The site on this peptidoglycan-binding domain-containing protein from Comamonadaceae poses a problem of mixed chemistry. Much of it is a helical face of glycine, alanine and valine, which offers nonpolar surface but few large side chains to grip. Amides interrupt that face and arginines border it, so a binder has to cover the greasy part while accommodating polar and charged neighbours. Nothing here has been measured: the structures and the effects on binding all come from structure prediction.

Target sequence: MADSSGSVWVARFPTSNQTSDLIASFRTKVESFIAALQAGGASVSISATLRPPKRAYLMHYAWRIARENLDAATVPAMAGVDIEWVHRGATGAVNAGAARVAANQMVAGYSIVYAPALTSRHSEGRAIDMTITNYSGKAFNNATGTSTTVTTAAQLHALGATYGVYKLVSDPPHWSDDGH

Starting binder: QDDIDDIDFDSLSEEELDRLLRGWKKEFYRKRRELIEAAIAAGKTNIDKDSIGAALAQKSFAEFYRREFGR

The predicted pose of the binder on its target:
């Protein structure tokens, strides 16, 4: 029996924080960049890598019901996500308000700020959210082995670019294999 | 299981439902902020915002509704 939409879903299909869940081509680049940072004495804290497509589906449709008033009955099914988006009261009548409240609980639980896409660099395993600290004024080898002093965030972004790890400036922790 | 299905939302105006949702969200985000700030103060460097959000989302909207409407 399908579980009703709502807060029970927020913990399911958690976003990874492991580089091993990145696609192989990007994983190699990210691991080389992190190794160079750590060798130069910087600290790296990874907060997100792969967003499972099932989680992306849940986030996307919760947002559309909660914020865009999508009719819960129109949400397409996804294999392996046994969710019931339509809520019903004791008489069996559709309770659209309950569906909207449940979707709002999900949006809040996911901490969604912007309308989430069904596919993204995170859902493709092509993005990493990480915070790099303790780098200013230190030297790091770039991808060709040249020692580079990094003082500014722009210089940190340029260092990452030599490894094929590109910063999305508008999303502070976000790096990807194409800068998006 | 959240018991929001037992609430007759059709008896609420759109303004009433919007007010309830705003009130609930305000409380939710305040608590989330407090938990994140406490983790920072404790010296944590790997704060898992998704786990905090998931734990707070388990709090029942129906309990919030009853408190605000006295039911």
């Amino acid at each position: 029996m399908a579980d009703s939409s709502g807060s029970v879903w927020v913990a399911r299909f958690p976003t990874s924080n492991q580089t091993s869940d990145l696609i192989a081509s990007f994983r190699t680049k990210v691991e080389s960049f992190i190794a160079a940072l750590q060798a130069g004495g910087a600290s790296v804290s990874i907060s997100a890598t792969l967003r499972p497509p099932k989680r992306a589906y849940l986030m996307h449709y919760a947002w559309r019901i909660a914020r865009e008033n999508l009719d819960a009955a129109t949400v397409p099914a996804m294999a392996g996500v046994d969710i019931e988006w339509v809520h019903r009261g004791a008489t069996g009548a559709v309770n659209a308000g309950a569906a909207r409240v449940a979707a709002n609980q999900m949006v809040a639980g996911y901490s969604i700020v912007y309308a989430p896409a069904l596919t993204s660099r995170h859902s493709e395993g092509r993005a990493i959210d990480m915070t790099i600290t303790n780098y200013s004024g230190k030297a790091f080898n770039n991808a060709t082995g040249t020692s580079t002093t990094v003082t500014t965030a722009a210089q940190l972004h340029a260092l990452g670019a030599t490894y094929g790890v590109y910063k999305l400036v508008s999303d502070p922790p976000h790096w990807s294999d194409d800068g998006h | 299981q959240d018991d929001i299905d037992d609430i007759d939302f059709d008896s609420l105006s759109e303004e009433e439902l919007d007010r309830l949702l705003r009130g609930w969200k305000k409380e939710f985000y305040r608590k989330r902020r407090e938990l994140i700030e406490a983790a920072i103060a404790a010296g944590k460097t790997n704060i898992d915002k998704d786990s905090i959000g998931a734990a707070l989302a388990q709090k029942s909207f129906a309990e919030f509704y009853r408190r605000e409407f006295g039911r």

The binder is a 71-residue minibinder with an N-terminal loop and three helices. The loop lies against target A98 and V101, while the first helix runs past target N104 and A108. Each trial is compared with the parent sequence, meaning the best design so far, and every swap is on the binder.

Trial 1 is A54S, and the score is essentially unchanged. Binder A54, in the second helix, rests against target V10. Serine keeps that contact and uses its hydroxyl to form a hydrogen bond with the backbone of target S7. The new bond may only repay the cost of taking the hydroxyl out of water. The parent sequence stays as it is.

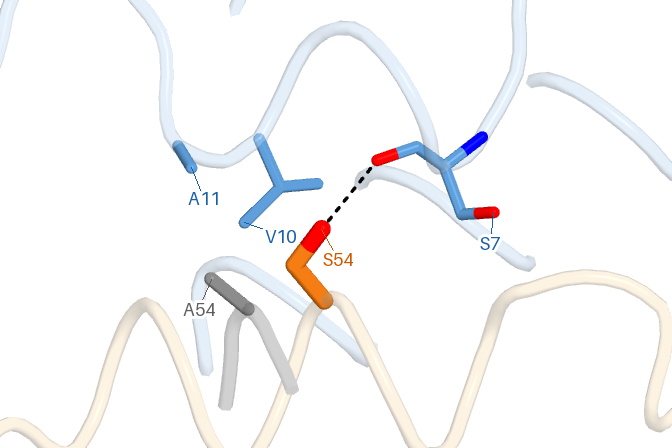
A54S beside target S7, V10 and A11, with the old side chain in gray, the new one in orange and target residues in blue. These views use one predicted model apiece and draw its polar contacts as dashes; some don't hold up in repeat predictions, and the text doesn't count them.

Trial 2, I7S/F61Y, underperforms badly in silico. In the parent sequence, loop residue I7 makes a backbone hydrogen bond to target N95, and F61 in the third helix touches target V101. The variant cannot be placed reliably on the target, so there are no new contacts to read. Serine might loosen the loop, or the tyrosine hydroxyl might sit poorly in nonpolar surroundings, but the pair cannot be separated. Neither swap is kept.

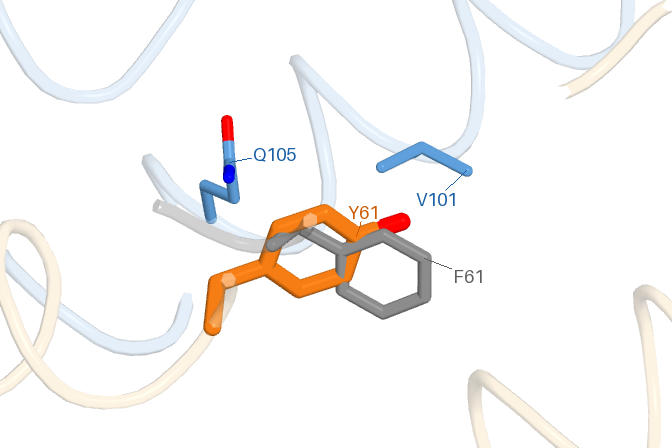
F61Y with target V101 and Q105.

With L17D/L21F in trial 3, predicted affinity decreases sharply. Both leucines belong to the first helix: L17 grazes target G97, R100 and V101, while L21 sits against V101 and N104. Again the model finds no trustworthy binding arrangement. An aspartate brings charge to the edge of a nonpolar patch, and a phenylalanine needs more room than a leucine. Either could be responsible, and both are dropped.

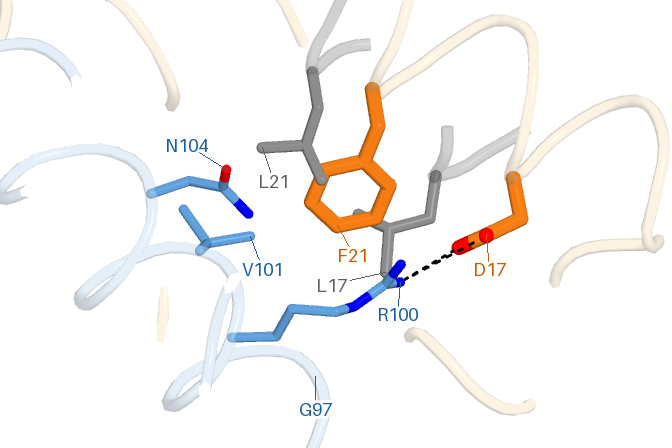
L17D and L21F near target G97, R100, V101 and N104.

Trial 4 combines K25E/A54I and comes out level with the parent sequence. Binder K25, in the first helix, hydrogen-bonds to target N104 but holds its positive charge near target R67. Glutamate replaces that repulsion with a salt bridge, and I54 reaches target A11 as well as V10. Meanwhile, binder R22 picks up a hydrogen bond to N104 and comes close to the like charges of R67 and R100, and binder Y29 leaves target A108. Gains and losses may be cancelling, and the pair is not carried forward.

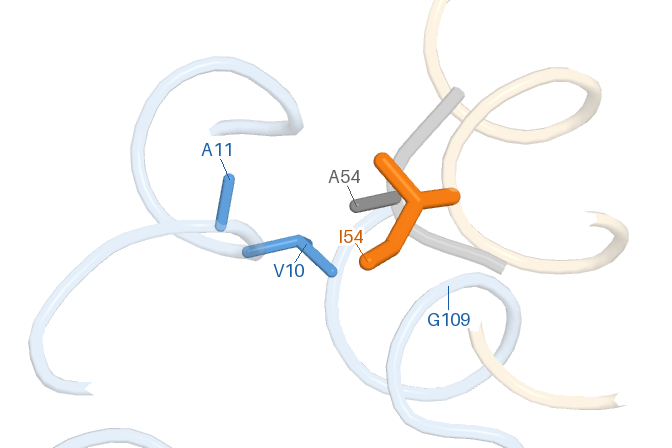
A54I with target V10, A11 and G109.

Y29A, in trial 5, makes no real difference to predicted affinity. The tyrosine, farther along the first helix, leans on target A108, whereas alanine makes no lasting contact with the target. Elsewhere, binder F61 gains a contact with target Q105. The ring at 29 seems dispensable, perhaps because binder W24 and F28 also cover A108. With nothing gained, the tyrosine stays.

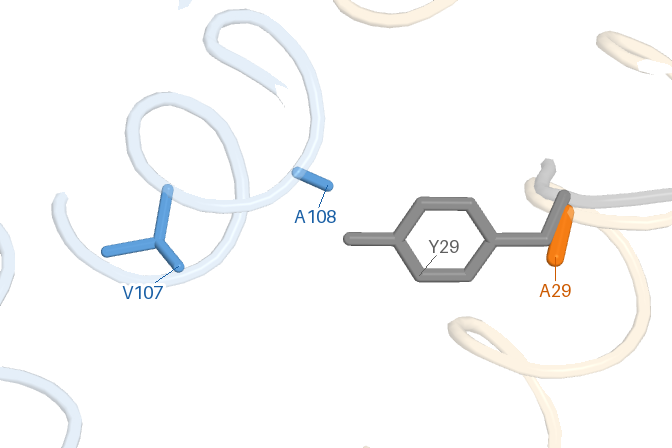
Y29A next to target V107 and A108.

Trial 6 makes the swap W24L, which is far inferior by the score. The tryptophan extends from the first helix across target Q105 and A108, and leucine keeps no steady hold on either. Binder K25 also loses its contacts with target N104, and binder D5 loses its backbone hydrogen bond to N95. A new hydrogen bond from binder Y29 to the backbone of target I112 does not compensate. Being hydrophobic is apparently not enough here: the reach and breadth of the indole probably help to seat the binder. W24 is retained.

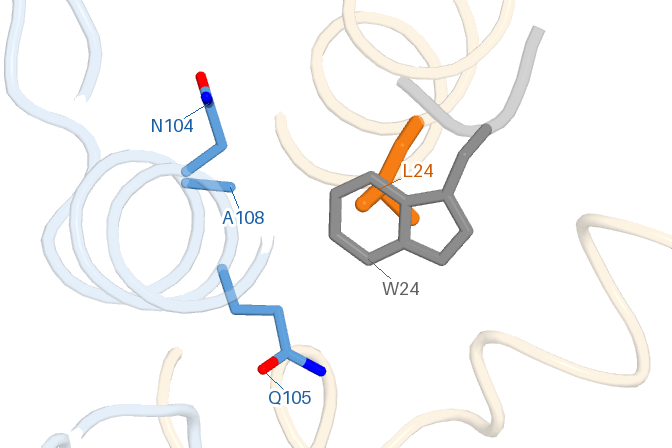
W24L facing target N104, Q105 and A108.

In trial 7, I7D/R32H causes a large decrease in predicted affinity. The swaps affect opposite ends of the interface, where the backbone of binder I7 bonds to target N95 and binder R32 bonds to target S111. The predicted complex is too uncertain to inspect. Histidine may be too short to stand in for arginine. Alternatively, the loop may need a nonpolar side chain at 7, which would also fit trial 2, although both trials include a second swap. The parent sequence stands.

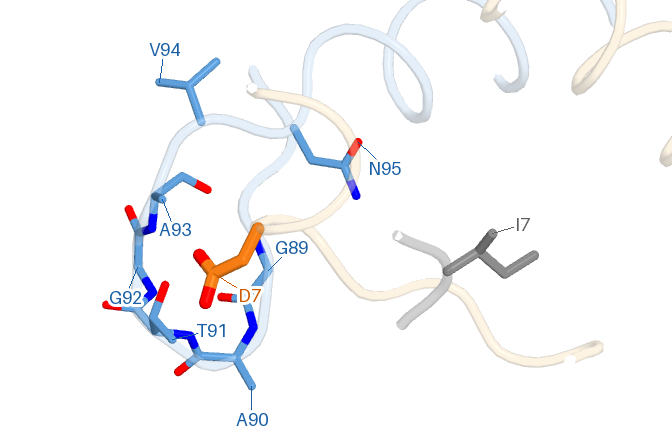
I7D, with the variant laid onto the earlier design's pose, beside the target stretch from G89 to N95.

Trial 8, D18I/E37A, outperforms the parent sequence in silico. Binder D18, in the first helix, forms a salt bridge with target R100, and isoleucine gives this up for only a glancing contact. Position 37, in the same helix, has no persistent target contact as either glutamate or alanine. These contacts do not explain the gain. An exposed salt bridge can be worth little, and both swaps could affect the helix itself, but neither can be credited alone. Both enter the parent sequence.

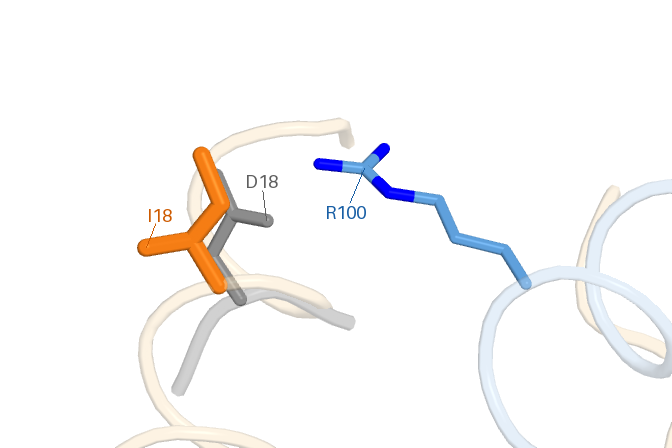
D18I beside target R100.

For I4L/D5L in trial 9, the score holds about steady. In the N-terminal loop, L4 covers target A98, V101 and A102 just as isoleucine does. L5 trades the aspartate's hydrogen bonds to target H87 and N95 for contacts with R88, G89 and N95, while binder D2 takes over the bond to H87. Binder A54 gains a contact with target A11, but backbone hydrogen bonds from binder I7, A57 and Q58 disappear. The loop seems able to rearrange at little net cost. The swaps are left behind.

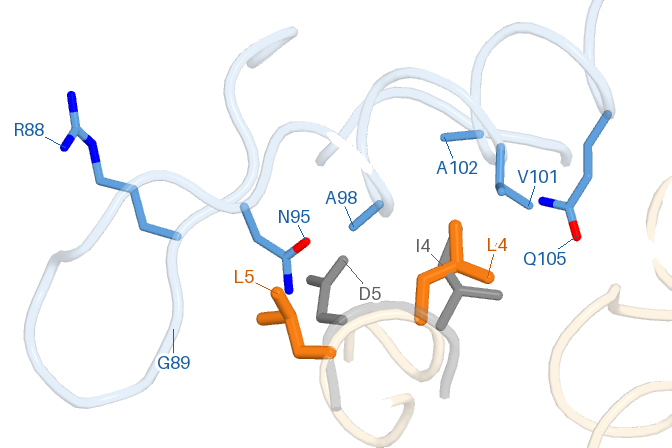
I4L and D5L among target R88, G89, N95, A98, V101 and A102.

Trial 10 introduces Q1F/L21Q, and the variant is markedly inferior by the score. Binder Q1 only brushes target S5, G6 and S7, whereas L21 lies against V101 and N104 in the middle of the interface. No dependable pose emerges. A polar amide against the valine is the more natural suspect, though an effect of the terminal phenylalanine cannot be excluded. Neither is adopted.

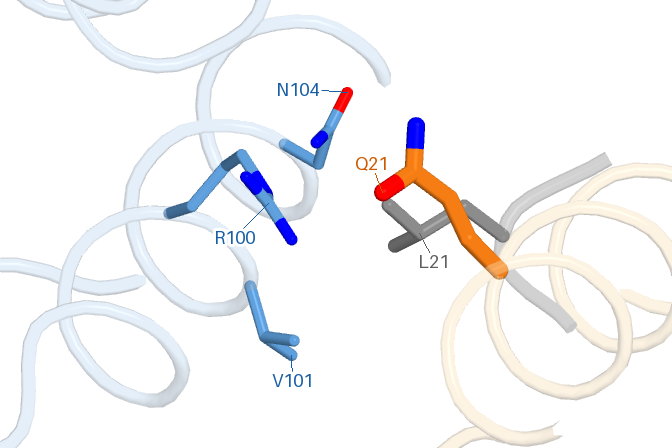
L21Q with target R100, V101 and N104.

Predicted affinity decreases steeply with F9R in trial 11. The phenylalanine reaches from the loop onto target G97, A98 and V101, where small side chains leave room for a ring. Arginine instead lies along A98, V101 and A102 and hydrogen-bonds to Q105. The binder shifts on the target, with its I4 losing A98 and A102 and its D5 losing the hydrogen bond to H87. The likely reading is that a charged side chain cannot replace the ring on this nonpolar patch without displacing the loop. F9 remains.

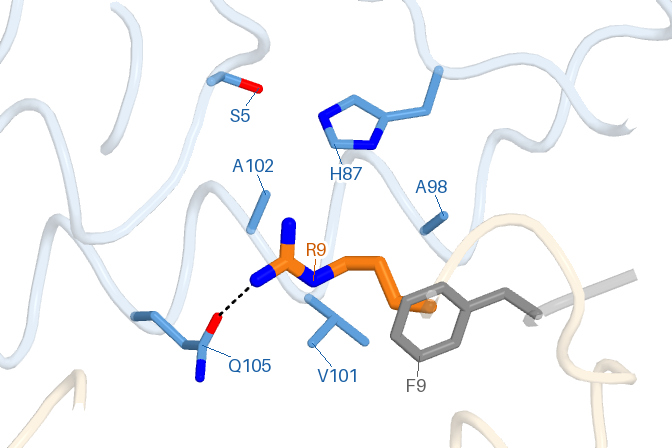
F9R, with the old binder laid onto the new pose, near target H87, A98, V101, A102 and Q105.

Trial 12 is K25E by itself, and it is superior by the score. In the current parent sequence, the lysine's only notable interaction is its proximity to the like charge of target R67. Glutamate forms a salt bridge with that arginine and also lies against target N104 and hydrogen-bonds to it, while binder Q58 loses a backbone bond to S7. Turning repulsion into attraction is a plausible source of the gain. The same swap brought no net benefit in trial 4, but there it came with A54I, without D18I/E37A, and made no bond to N104. K25E joins the parent sequence.

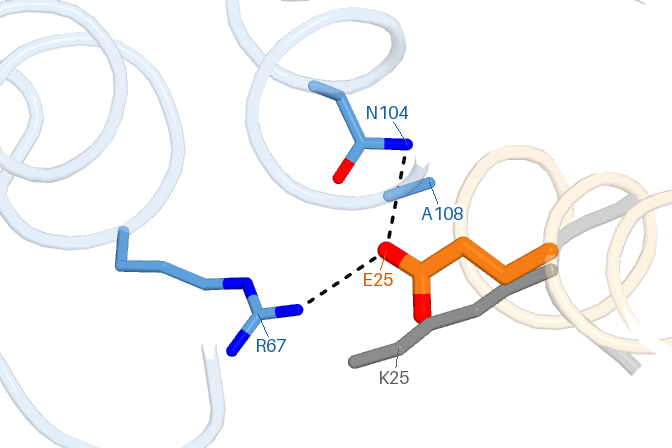
K25E with target R67, N104 and A108.

Q58A, in trial 13, underperforms in silico. Binder Q58 lies in the loop before the third helix and makes only marginal contact with target S7. With alanine there, the backbone hydrogen-bonds to S7, but binder E25 loses its hydrogen bond to N104. The two bonds also trade places in trial 12, suggesting that the binder has difficulty making both and that the N104 arrangement may be the more favorable. The glutamine is kept.

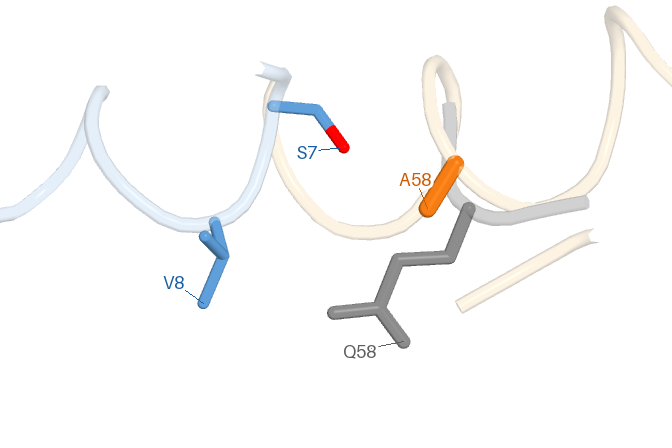
Q58A beside target S7 and V8.

Trial 14 makes the swap I18N, and predicted affinity decreases greatly. Asparagine forms a hydrogen bond with target R100, which the isoleucine hardly reaches. Farther away, however, binder E25 loses its bond to N104, R32 its bond to the backbone of G109, and D50 its contact with A11. Both aspartate and asparagine engage R100, and both appear in designs that score below their isoleucine counterparts. Their modest helix propensity, or a pull toward R100 that unseats the rest of the helix, might explain this, but the local contacts do not settle it. I18 stays.

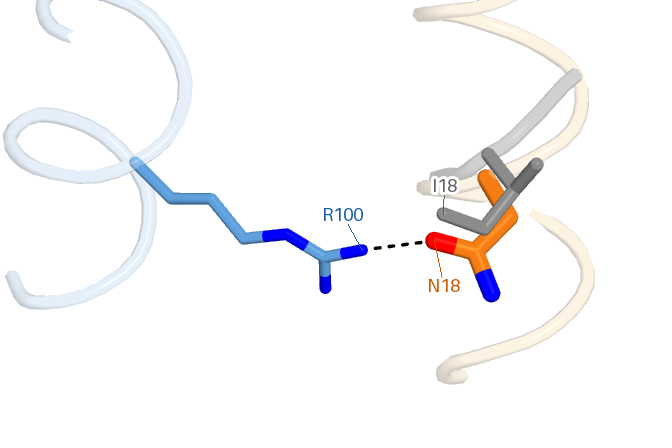
I18N beside target R100.

Trial 15, D5M/L21F, underperforms by a wide margin in silico. Binder D5 touches target H87 and R88 and hydrogen-bonds to H87 and N95, while L21 rests on V101 and N104. The variant yields no credible complex. Position 5 accepts a nonpolar leucine in trial 9, and L21F also features in the large loss of trial 3, so suspicion falls on crowding by the phenylalanine. That remains an inference, since L21 is never changed alone. Both swaps are discarded.

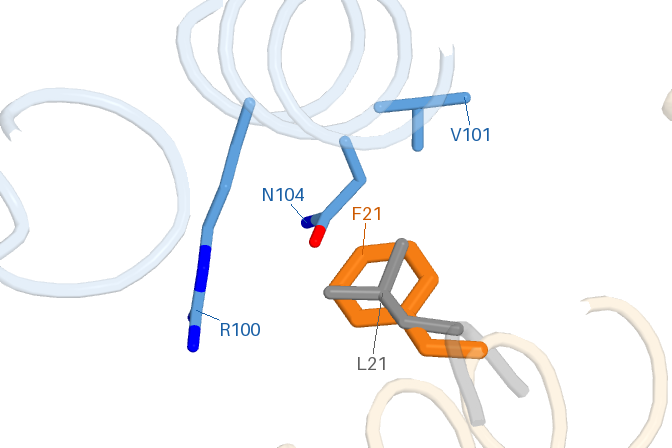
L21F against target R100, V101 and N104.

The best design overall is the one from trial 12, carrying D18I/K25E/E37A. It is far superior to the starting binder by the score, and its interface is predicted with confidence. Target R100 still has an acidic partner, now binder E14.

Final binder: QDDIDDIDFDSLSEEELIRLLRGWEKEFYRKRRELIAAAIAAGKTNIDKDSIGAALAQKSFAEFYRREFGR

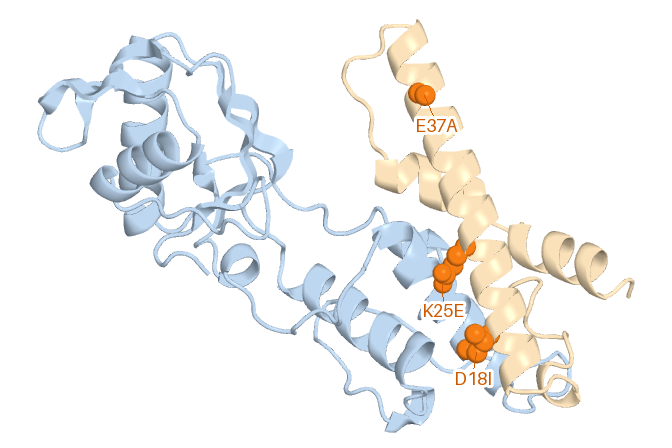
The whole final complex, with the target in pale blue, the binder in pale orange and the side chains that differ from the start as orange spheres.

For this target, the predictions favor broad nonpolar cover of the helix running from G97 to G109. The clearest cases are binder F9 over target G97, A98 and V101, and binder W24 over Q105 and A108, where arginine and leucine, respectively, are costly substitutes. An aliphatic residue at binder position 4 and leucine at 21 complete the cover around V101, with the evidence for L21 resting on paired swaps. Binder I7, R32 and F61 are prudent to keep on similarly indirect evidence.

At the border, the predictions favor glutamate at binder position 25, facing target R67 and N104, and isoleucine at 18. Positions 5, 29 and 54 appear more tolerant. They argue against positive charge at 25, asparagine at 18, alanine at 58, and probably a bulkier or polar residue at 21. They also give no reason to add a hydrogen bond for its own sake, since the new bonds to S7, R100 and Q105 made by S54, N18 and R9 come with either no gain or a large loss in predicted affinity.